Q: The target is an Hpt domain-containing protein from Vibrio, and the binder is an 85-residue minibinder. These are the starting sequences.
Target: MTRFLKLITIYLFLINNKRCSTYMNSDSSLHTQWLTHFPADMQHHMAKVYLETMTEDLEALKEHLHEPKHLLQTVHKIKGGLAQIGLERIHQSALLTEQLGRSDSPLYQTALEKLITDLELSVNDVHHWVAQHT
Starting binder: MTKKELVDKVVAEASAKLEEARKAKGVKDSSVSLSYVPESEDVILLKFIYRNGKKTYELIFQIDTDDIESLMNRMLKYMYAVIEA

In silico complex, binder last:
């Protein structure tokens, strides 16, 4: 079985002699590095969208812990969102969790717990990033 | 409804929403477009382009057509952020 592990590359192109040249956020959190791929004037907005959507997803995961079909649908949606912004480590964790859930693996619960932990850490790191850049 | 018809409908609805957002922002001579090509039986490549007169922003999404409506609603939030920035 081959799954699509394609990272969507987000390209921001400047036209009319402007370059994407801002001070990079040098705080070395792996969970906020993806923001540096956007122009500085957009980074705050992208971070807020991530916080809104991922907080909703985390609440949905916890709400559906005893509903296997809805739980798997939520994991699938989380995987799709992570792929779009290039959070590679957590995307791989979500992909594995989805695969284990679809195959009814005894490892599904362990993978799901790790995914939730990783997502919560990422949300906390993005919250911290927003506080530092407000 | 066929899968292609559903994808066409979802993309068309998203395009209309993005045009409404562009108009509400009111930037002179701005434009937005949303288009896609099939990459495989179950995957599309979605291309978003926004121009505000100074910059052109391009986002490319690889979207699994399984649950296309939910995934598109999520992607719209990022696309709105580009227009409103």
């Amino acid at each position: 079985m081959t799954r699509f592990l394609k990272l969507i590359t987000i390209y921001l192109f400047l036209i009319n002699n402007k370059r994407c040249s801002t001070y990079m956020n040098s705080d070395s959190s792996l969970h906020t590095q993806w923001l540096t791929h956007f122009p500085a004037d957009m980074q705050h907005h992208m971070a807020k969208v991530y916080l809104e959507t991922m907080t909703e997803d985390l609440e949905a995961l916890k709400e559906h812990l005893h509903e296997p079909k809805h739980l798997l649908q939520t994991v699938h949606k989380i995987k799709g969102g992570l792929a779009q912004i290039g959070l590679e480590r957590i995307h791989q964790s979500a992909l594995l969790t989805e695969q284990l859930g679809r195959s009814d693996s005894p490892l599904y619960q362990t993978a799901l717990e790790k995914l939730i932990t990783d997502l919560e850490l990422s949300v906390n790191d993005v919250h911290h990033w927003v506080a530092q850049h407000t | 409804m066929t899968k292609k018809e559903l994808v066409d409908k979802v993309v068309a609805e998203a395009s209309a929403k993005l045009e409404e957002a562009r108009k509400a922002k009111g930037v002179k001579d701005s434009s937005v477009s949303l288009s896609y090509v099939p990459e495989s039986e179950d995957v599309i490549l979605l291309k978003f382009i926004y121009r505000n007169g100074k910059k052109t922003y391009e986002l490319i999404f690889q979207i699994d057509t399984d649950d296309i409506e939910s995934l598109m609603n999520r992607m719209l939030k990022y696309m709105y952020a580009v227009i409103e920035a």
What kind of protein is the target?

A: Hpt domains are helical proteins that pass phosphoryl groups along bacterial signalling chains. The sequence shown may be one domain of a longer protein.

Q: Which part of it is the binder meant to cover?

A: Mostly two helical stretches of the target, Asp41 to Asp57 and His76 to Ile85, plus the loop residues Phe38 and Pro39. The surface is mixed: acids at Asp41, Glu52, Glu56 and Asp57, bases at Lys77 and Lys79, greasy side chains at Met42, Met46, Val49 and Ile85, and small glycines at Gly80 and Gly81. The structures and outcomes discussed here are all computed, not measured, so experiments could show something different. The starting design is the first current lead, and the model doesn't place it on the target with any confidence.

Q: Start with Gln62Glu, on strand 3 of the binder. Does this mutant enhance binding to the target?

A: No, predicted binding is essentially unaltered, so the starting design stays the current lead. The mutation swaps a neutral side chain for a negative one of similar size. Neither version has a reliable modelled pose, so there are no contacts to explain the result.

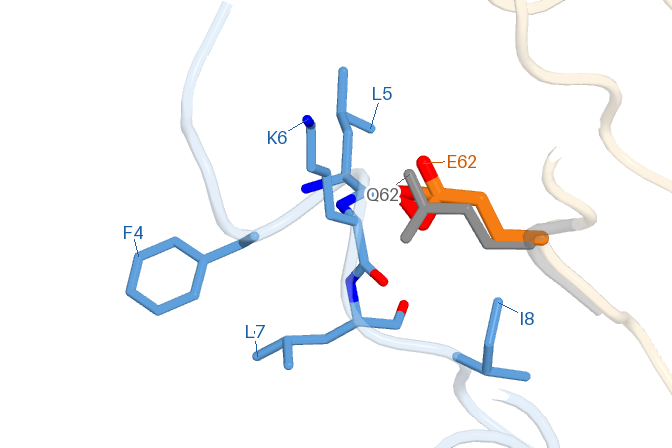
Close-up of Gln62Glu, with the old side chain in gray, the new one in orange and target residues Phe4, Leu5, Lys6, Leu7 and Ile8 in blue. In every panel, a dashed line is a polar contact in that particular model; the text counts only contacts that most of the models share.

Q: Next is Glu39Asp/Lys55Trp, one mutation on strand 1 and one in a loop. If we introduce both, should we expect the binder to improve?

A: No, expect a decline; the starting design remains the lead. Glu39Asp keeps the charge on a shorter side chain, while Lys55Trp trades a positive charge for a large aromatic ring. Without a dependable pose before or after, the prediction can't say which mutation is responsible.

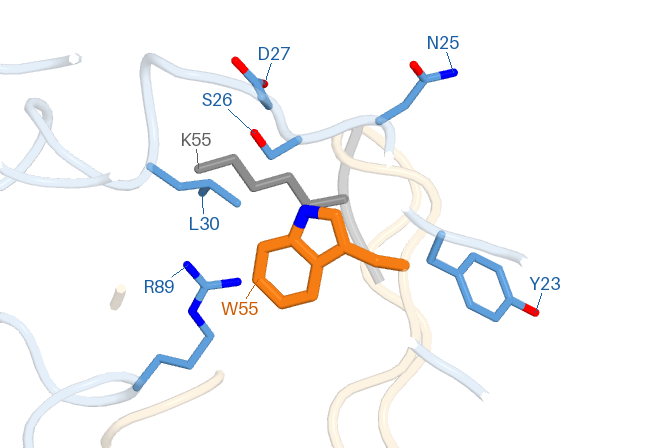
Close-up of Lys55Trp, with target residues Tyr23, Asn25, Ser26, Asp27, Leu30 and Arg89.

Q: Now Lys77Arg, on helix 2 of the binder. Would you keep this mutant or drop it?

A: Keep it; predicted binding improves, and it becomes the current lead. Lys77 has no reliable contacts in the earlier model. Arg77 forms salt bridges with the target's Glu52 and Glu56 and rests against Thr53. Both side chains are positive, so charge alone doesn't explain the gain; arginine's broader charged group may be better suited to engaging two acids.

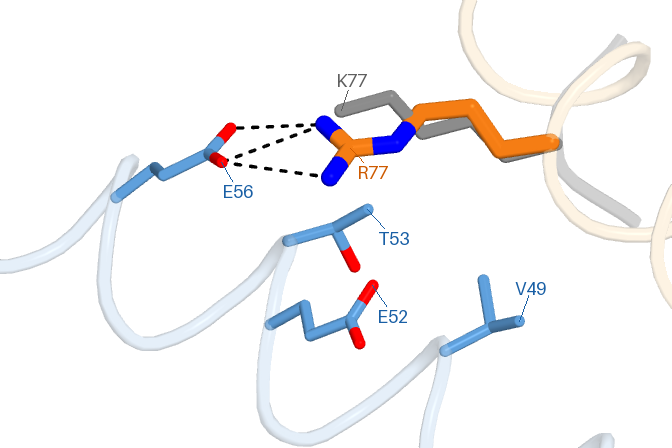
Close-up of Lys77Arg, with target residues Val49, Glu52, Thr53 and Glu56.

Q: With Arg77 in place, consider Phe61Glu/Tyr78Thr, on strand 3 and helix 2. How does this mutant fare against the current lead?

A: It fares far worse by prediction, so the Arg77 design stays. In the lead, Phe61 only grazes the target's Gln84, while Tyr78 lies against Met46, Val49 and Ile85. The mutant loses its confident pose. Threonine is probably too small to cover that greasy patch as tyrosine does, but the charge placed at 61 could also contribute.

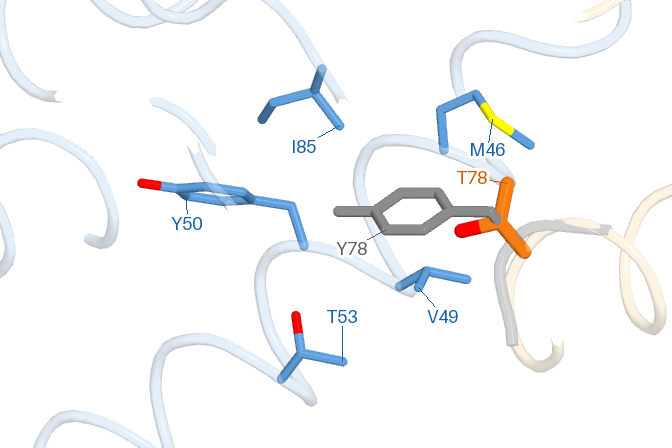
Close-up of Tyr78Thr, with target residues Met46, Val49, Tyr50, Thr53 and Ile85.

Q: Take Arg74Glu, also on helix 2. Is it better, worse or the same as the current lead?

A: Far worse, according to the model; the lead is unchanged. Arg74 makes a salt bridge with the target's Asp57, and it hydrogen-bonds to Thr53 and touches it. None of this is confidently retained with Glu74. The likely reason is charge: a negative side chain should repel Asp57 where a positive one attracts it.

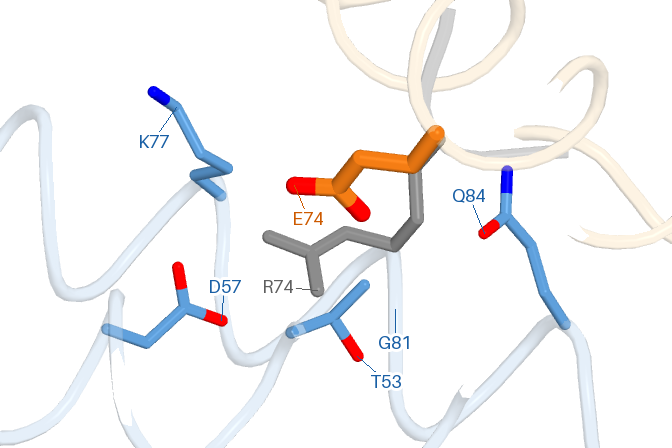
Close-up of Arg74Glu, with target residues Thr53, Asp57, Lys77, Gly81 and Gln84.

Q: What about Lys55Phe/Asp64Ser, in the loop and on strand 3? Does this mutant enhance binding?

A: No, it is predicted to reduce binding by a large margin, and the lead stands. Lys55 pairs with the target's Asp41, and Asp64 with its Lys79. Phenylalanine and serine carry no charge, so neither can form a salt bridge. Both mutations come together, so their shares of the loss are unknown.

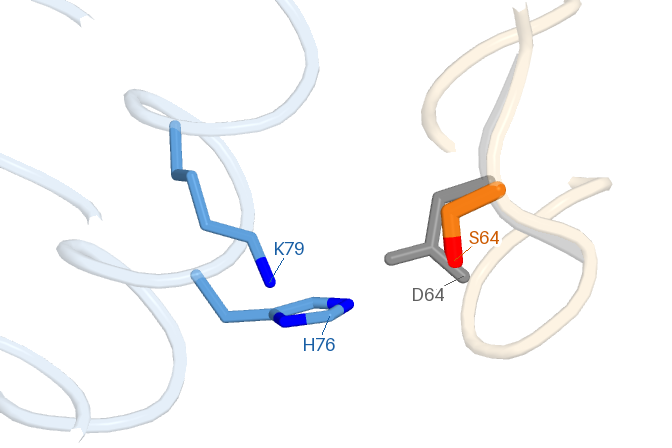
Close-up of Asp64Ser, with target residues His76 and Lys79.

Q: Back to position 74 with Arg74Asn, which is neutral rather than negative. Should we expect the binder to improve?

A: No, expect a steep decline; Arg74 stays in the lead. Asparagine is polar but uncharged, so it can't replace the salt bridge to the target's Asp57, and the model no longer gives a trustworthy pose. It seems that removing the positive charge is enough to do harm, even without adding a negative one.

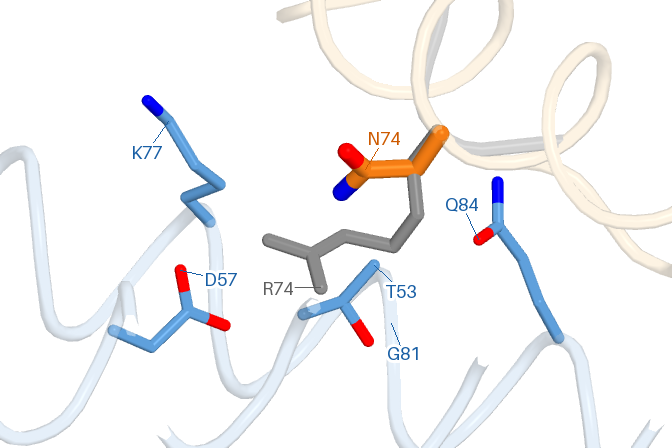
Close-up of Arg74Asn, with target residues Thr53, Asp57, Lys77, Gly81 and Gln84.

Q: Then Arg74Asp/Tyr78Glu, two changes on helix 2. Keep it or drop it?

A: Drop it; predicted binding suffers badly, and the lead is unchanged. Asp74 would face the target's Asp57 with like charge, and Glu78 would put a charge where Tyr78 meets Met46, Val49 and Ile85. Either could plausibly hurt, and the pair can't separate them.

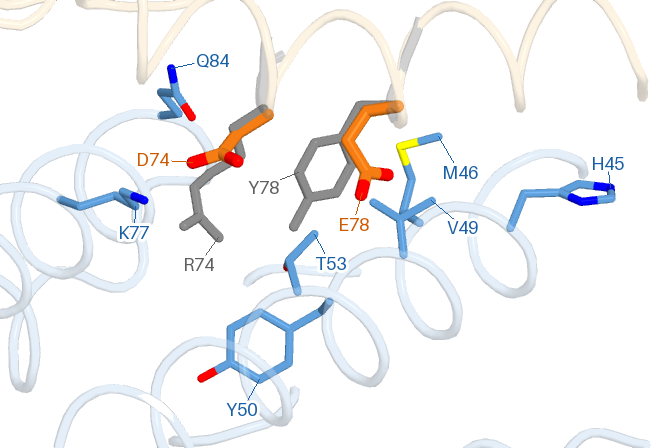
Close-up of Arg74Asp/Tyr78Glu, with target residues His45, Met46, Val49, Tyr50, Thr53, Lys77 and Gln84.

Q: Arg74Gln keeps more length than asparagine. How does it compare with the current lead?

A: It fares far worse in the prediction, so arginine is retained. Glutamine is still polar and fairly long, yet the confident contacts with the target's Thr53 and Asp57 disappear. This again points to the positive charge as what matters at this position.

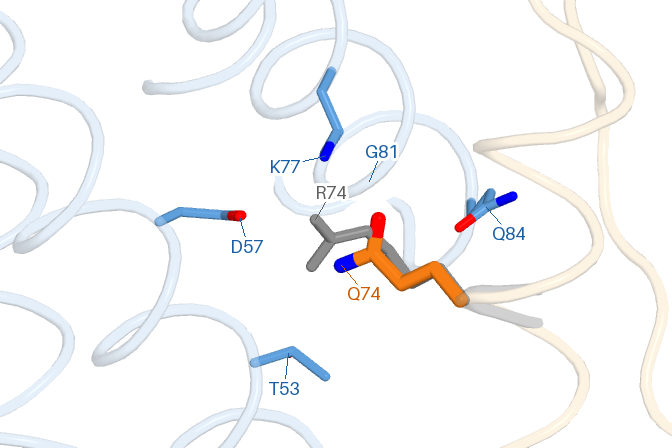
Close-up of Arg74Gln, with target residues Thr53, Asp57, Lys77, Gly81 and Gln84.

Q: Try Tyr57Trp/Arg77Tyr, on strand 3 and helix 2. Is it better, worse or the same?

A: Far worse, as modelled; the lead holds. Tyr57 sits against the target's Pro39 and Met42 and hydrogen-bonds to Asp41, while Arg77 pairs with Glu52 and Glu56. Tyrosine at 77 has no positive charge for those two acids, which probably costs something. The effect of tryptophan at 57 can't be read separately.

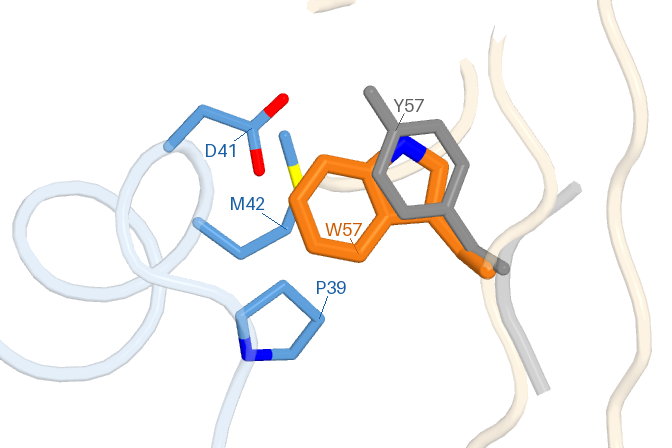
Close-up of Tyr57Trp, with target residues Pro39, Asp41 and Met42.

Q: Arg77Asn changes position 77 alone. Does this mutant enhance binding?

A: No, it is predicted to reduce binding greatly, so Arg77 stays. Asparagine is shorter and uncharged, so it can't form the salt bridges to the target's Glu52 and Glu56. With nothing else altered, this loss belongs to position 77.

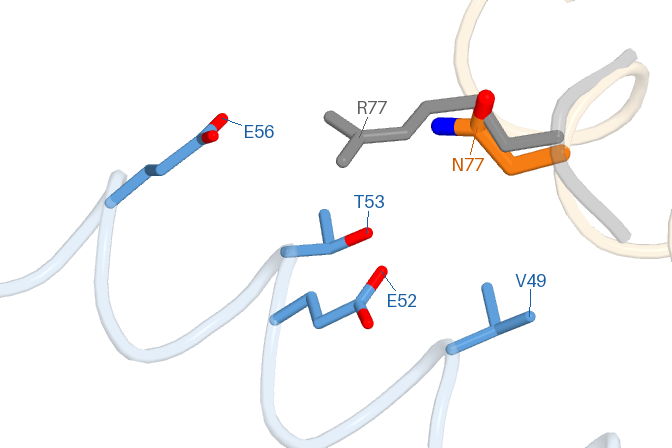
Close-up of Arg77Asn, with target residues Val49, Glu52, Thr53 and Glu56.

Q: Now Ile63Ala/Ser70Tyr, on strand 3 and helix 2. Should we expect the binder to improve?

A: Yes, improvement is expected, and this mutant becomes the current lead, carrying Arg77 as well. Ile63 has only a marginal contact with the target's Gln84, and Ala63 has no steady one. Ser70 hardly reaches Lys77, whereas Tyr70 lies against it, and Arg74 now also touches Gly81. The larger tyrosine offers more surface, a likely help, but the two mutations aren't tested apart.

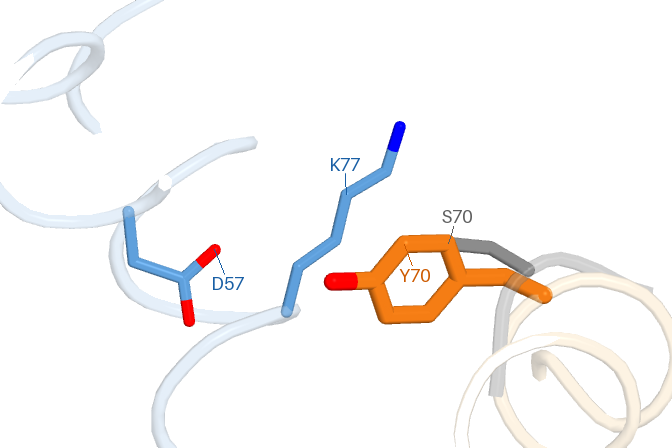
Close-up of Ser70Tyr, with target residues Asp57 and Lys77.

Q: Gln62Glu can be retried on this new lead. Keep it or drop it?

A: Either way; predicted binding doesn't shift, and the lead keeps Gln62. Gln62 makes slight contact with the target's Ala83 and Gln84, and Glu62 makes slight contact with Gln84 only. With so little contact at stake, a small effect is unsurprising.

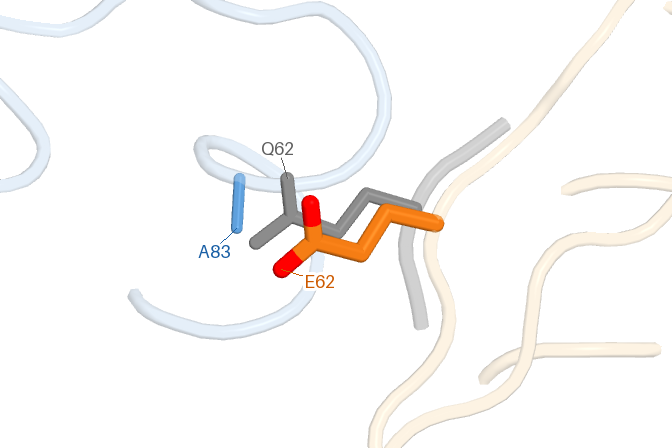
Close-up of Gln62Glu in the newer design, with target residue Ala83.

Q: Tyr78Phe removes just a hydroxyl group. How does this mutant fare against the current lead?

A: It fares far worse by prediction, so Tyr78 stays. Phe78 still rests against the target's Met46, Val49 and Ile85. Nearby, Tyr70 gains a hydrogen bond to Asp57, and Arg74 touches Thr53 instead of Gly81. These contacts don't explain so large a drop. The prediction favors the hydroxyl, for a reason that isn't visible.

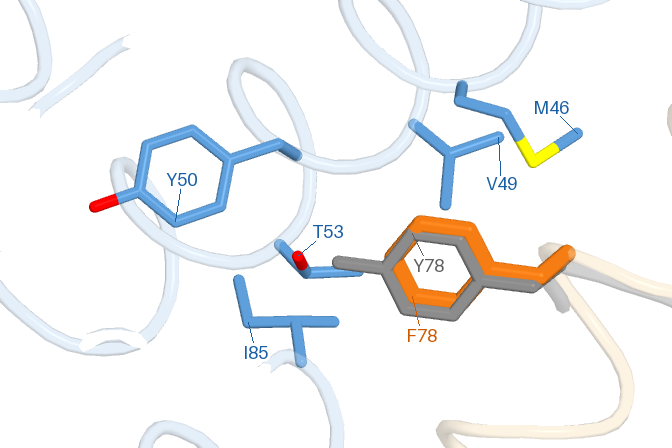
Close-up of Tyr78Phe, with target residues Met46, Val49, Tyr50, Thr53 and Ile85.

Q: Met75Ala, on helix 2, shrinks a side chain. Is it better, worse or the same?

A: Far better, in the model's view, and it becomes the current lead. Met75 lies against the target's Gln84; at Ala75, the binder's backbone hydrogen-bonds to that residue instead. Elsewhere, Leu59 now meets Pro39 and Met46, and Phe61 meets Phe38. The smaller side chain may let the two surfaces come closer together.

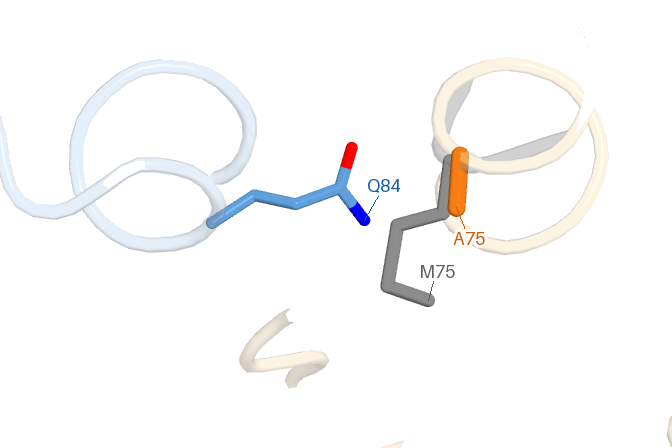
Close-up of Met75Ala, with target residue Gln84.

Q: And Tyr70Asp/Arg74Trp, on that lead? Does it enhance binding?

A: No, it is predicted to reduce binding sharply, and the Ala75 design remains the lead. Tyr70 lies against the target's Lys77, and Arg74 pairs with Asp57 and touches Gly81. Tryptophan is large but uncharged, so it can't keep that salt bridge, a probable part of the loss. The share due to Asp70 is unclear.

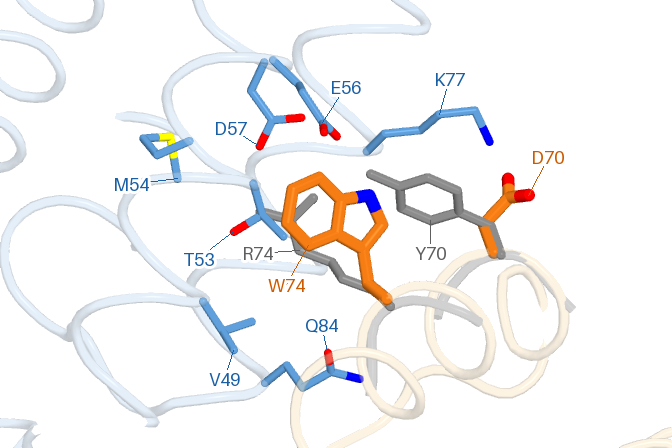
Close-up of Tyr70Asp/Arg74Trp, with target residues Val49, Thr53, Met54, Glu56, Asp57, Lys77 and Gln84.

Q: So which design ends up best overall?

A: The one carrying Ile63Ala, Ser70Tyr, Met75Ala and Lys77Arg. It is predicted to bind far better than the starting design, with a confident modelled interface.
Final binder: MTKKELVDKVVAEASAKLEEARKAKGVKDSSVSLSYVPESEDVILLKFIYRNGKKTYELIFQADTDDIEYLMNRALRYMYAVIEA

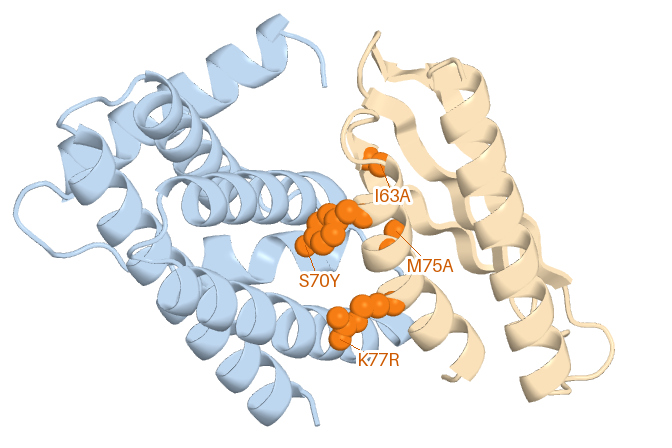
The whole final complex, with the target in pale blue, the binder in pale orange and the side chains that differ from the start as orange spheres.

Q: What does this target want from a binder?

A: The predictions favor positive charge on helix 2 facing the target's acids. Arg74 pairs with Asp57, and every replacement tried there does far worse, though aspartate and tryptophan are tested only alongside other changes. At 77, arginine beats lysine, and asparagine alone is costly.

They also favor tyrosine at 78, against Met46, Val49 and Ile85. Even phenylalanine falls well short, while threonine and glutamate fail only in pairs. Position 75 favors a small residue, with alanine letting the backbone bond to Gln84.

On the strand side, Tyr57, Leu59 and Phe61 cover Phe38, Pro39, Met42 and Met46, so aromatic and greasy side chains look suitable, while Lys55 pairs with Asp41. The evidence there is weaker, because changes at 55, 57 and 61 come only in combinations and 59 is never varied. Tyr70 against Lys77 looks useful but is likewise never isolated. Position 62 tolerates glutamine or glutamate in the two designs tested.

What to avoid, then, is losing the positive charge at 74 or 77, trimming or replacing Tyr78, and putting bulk at 75 where the binder's backbone could meet Gln84.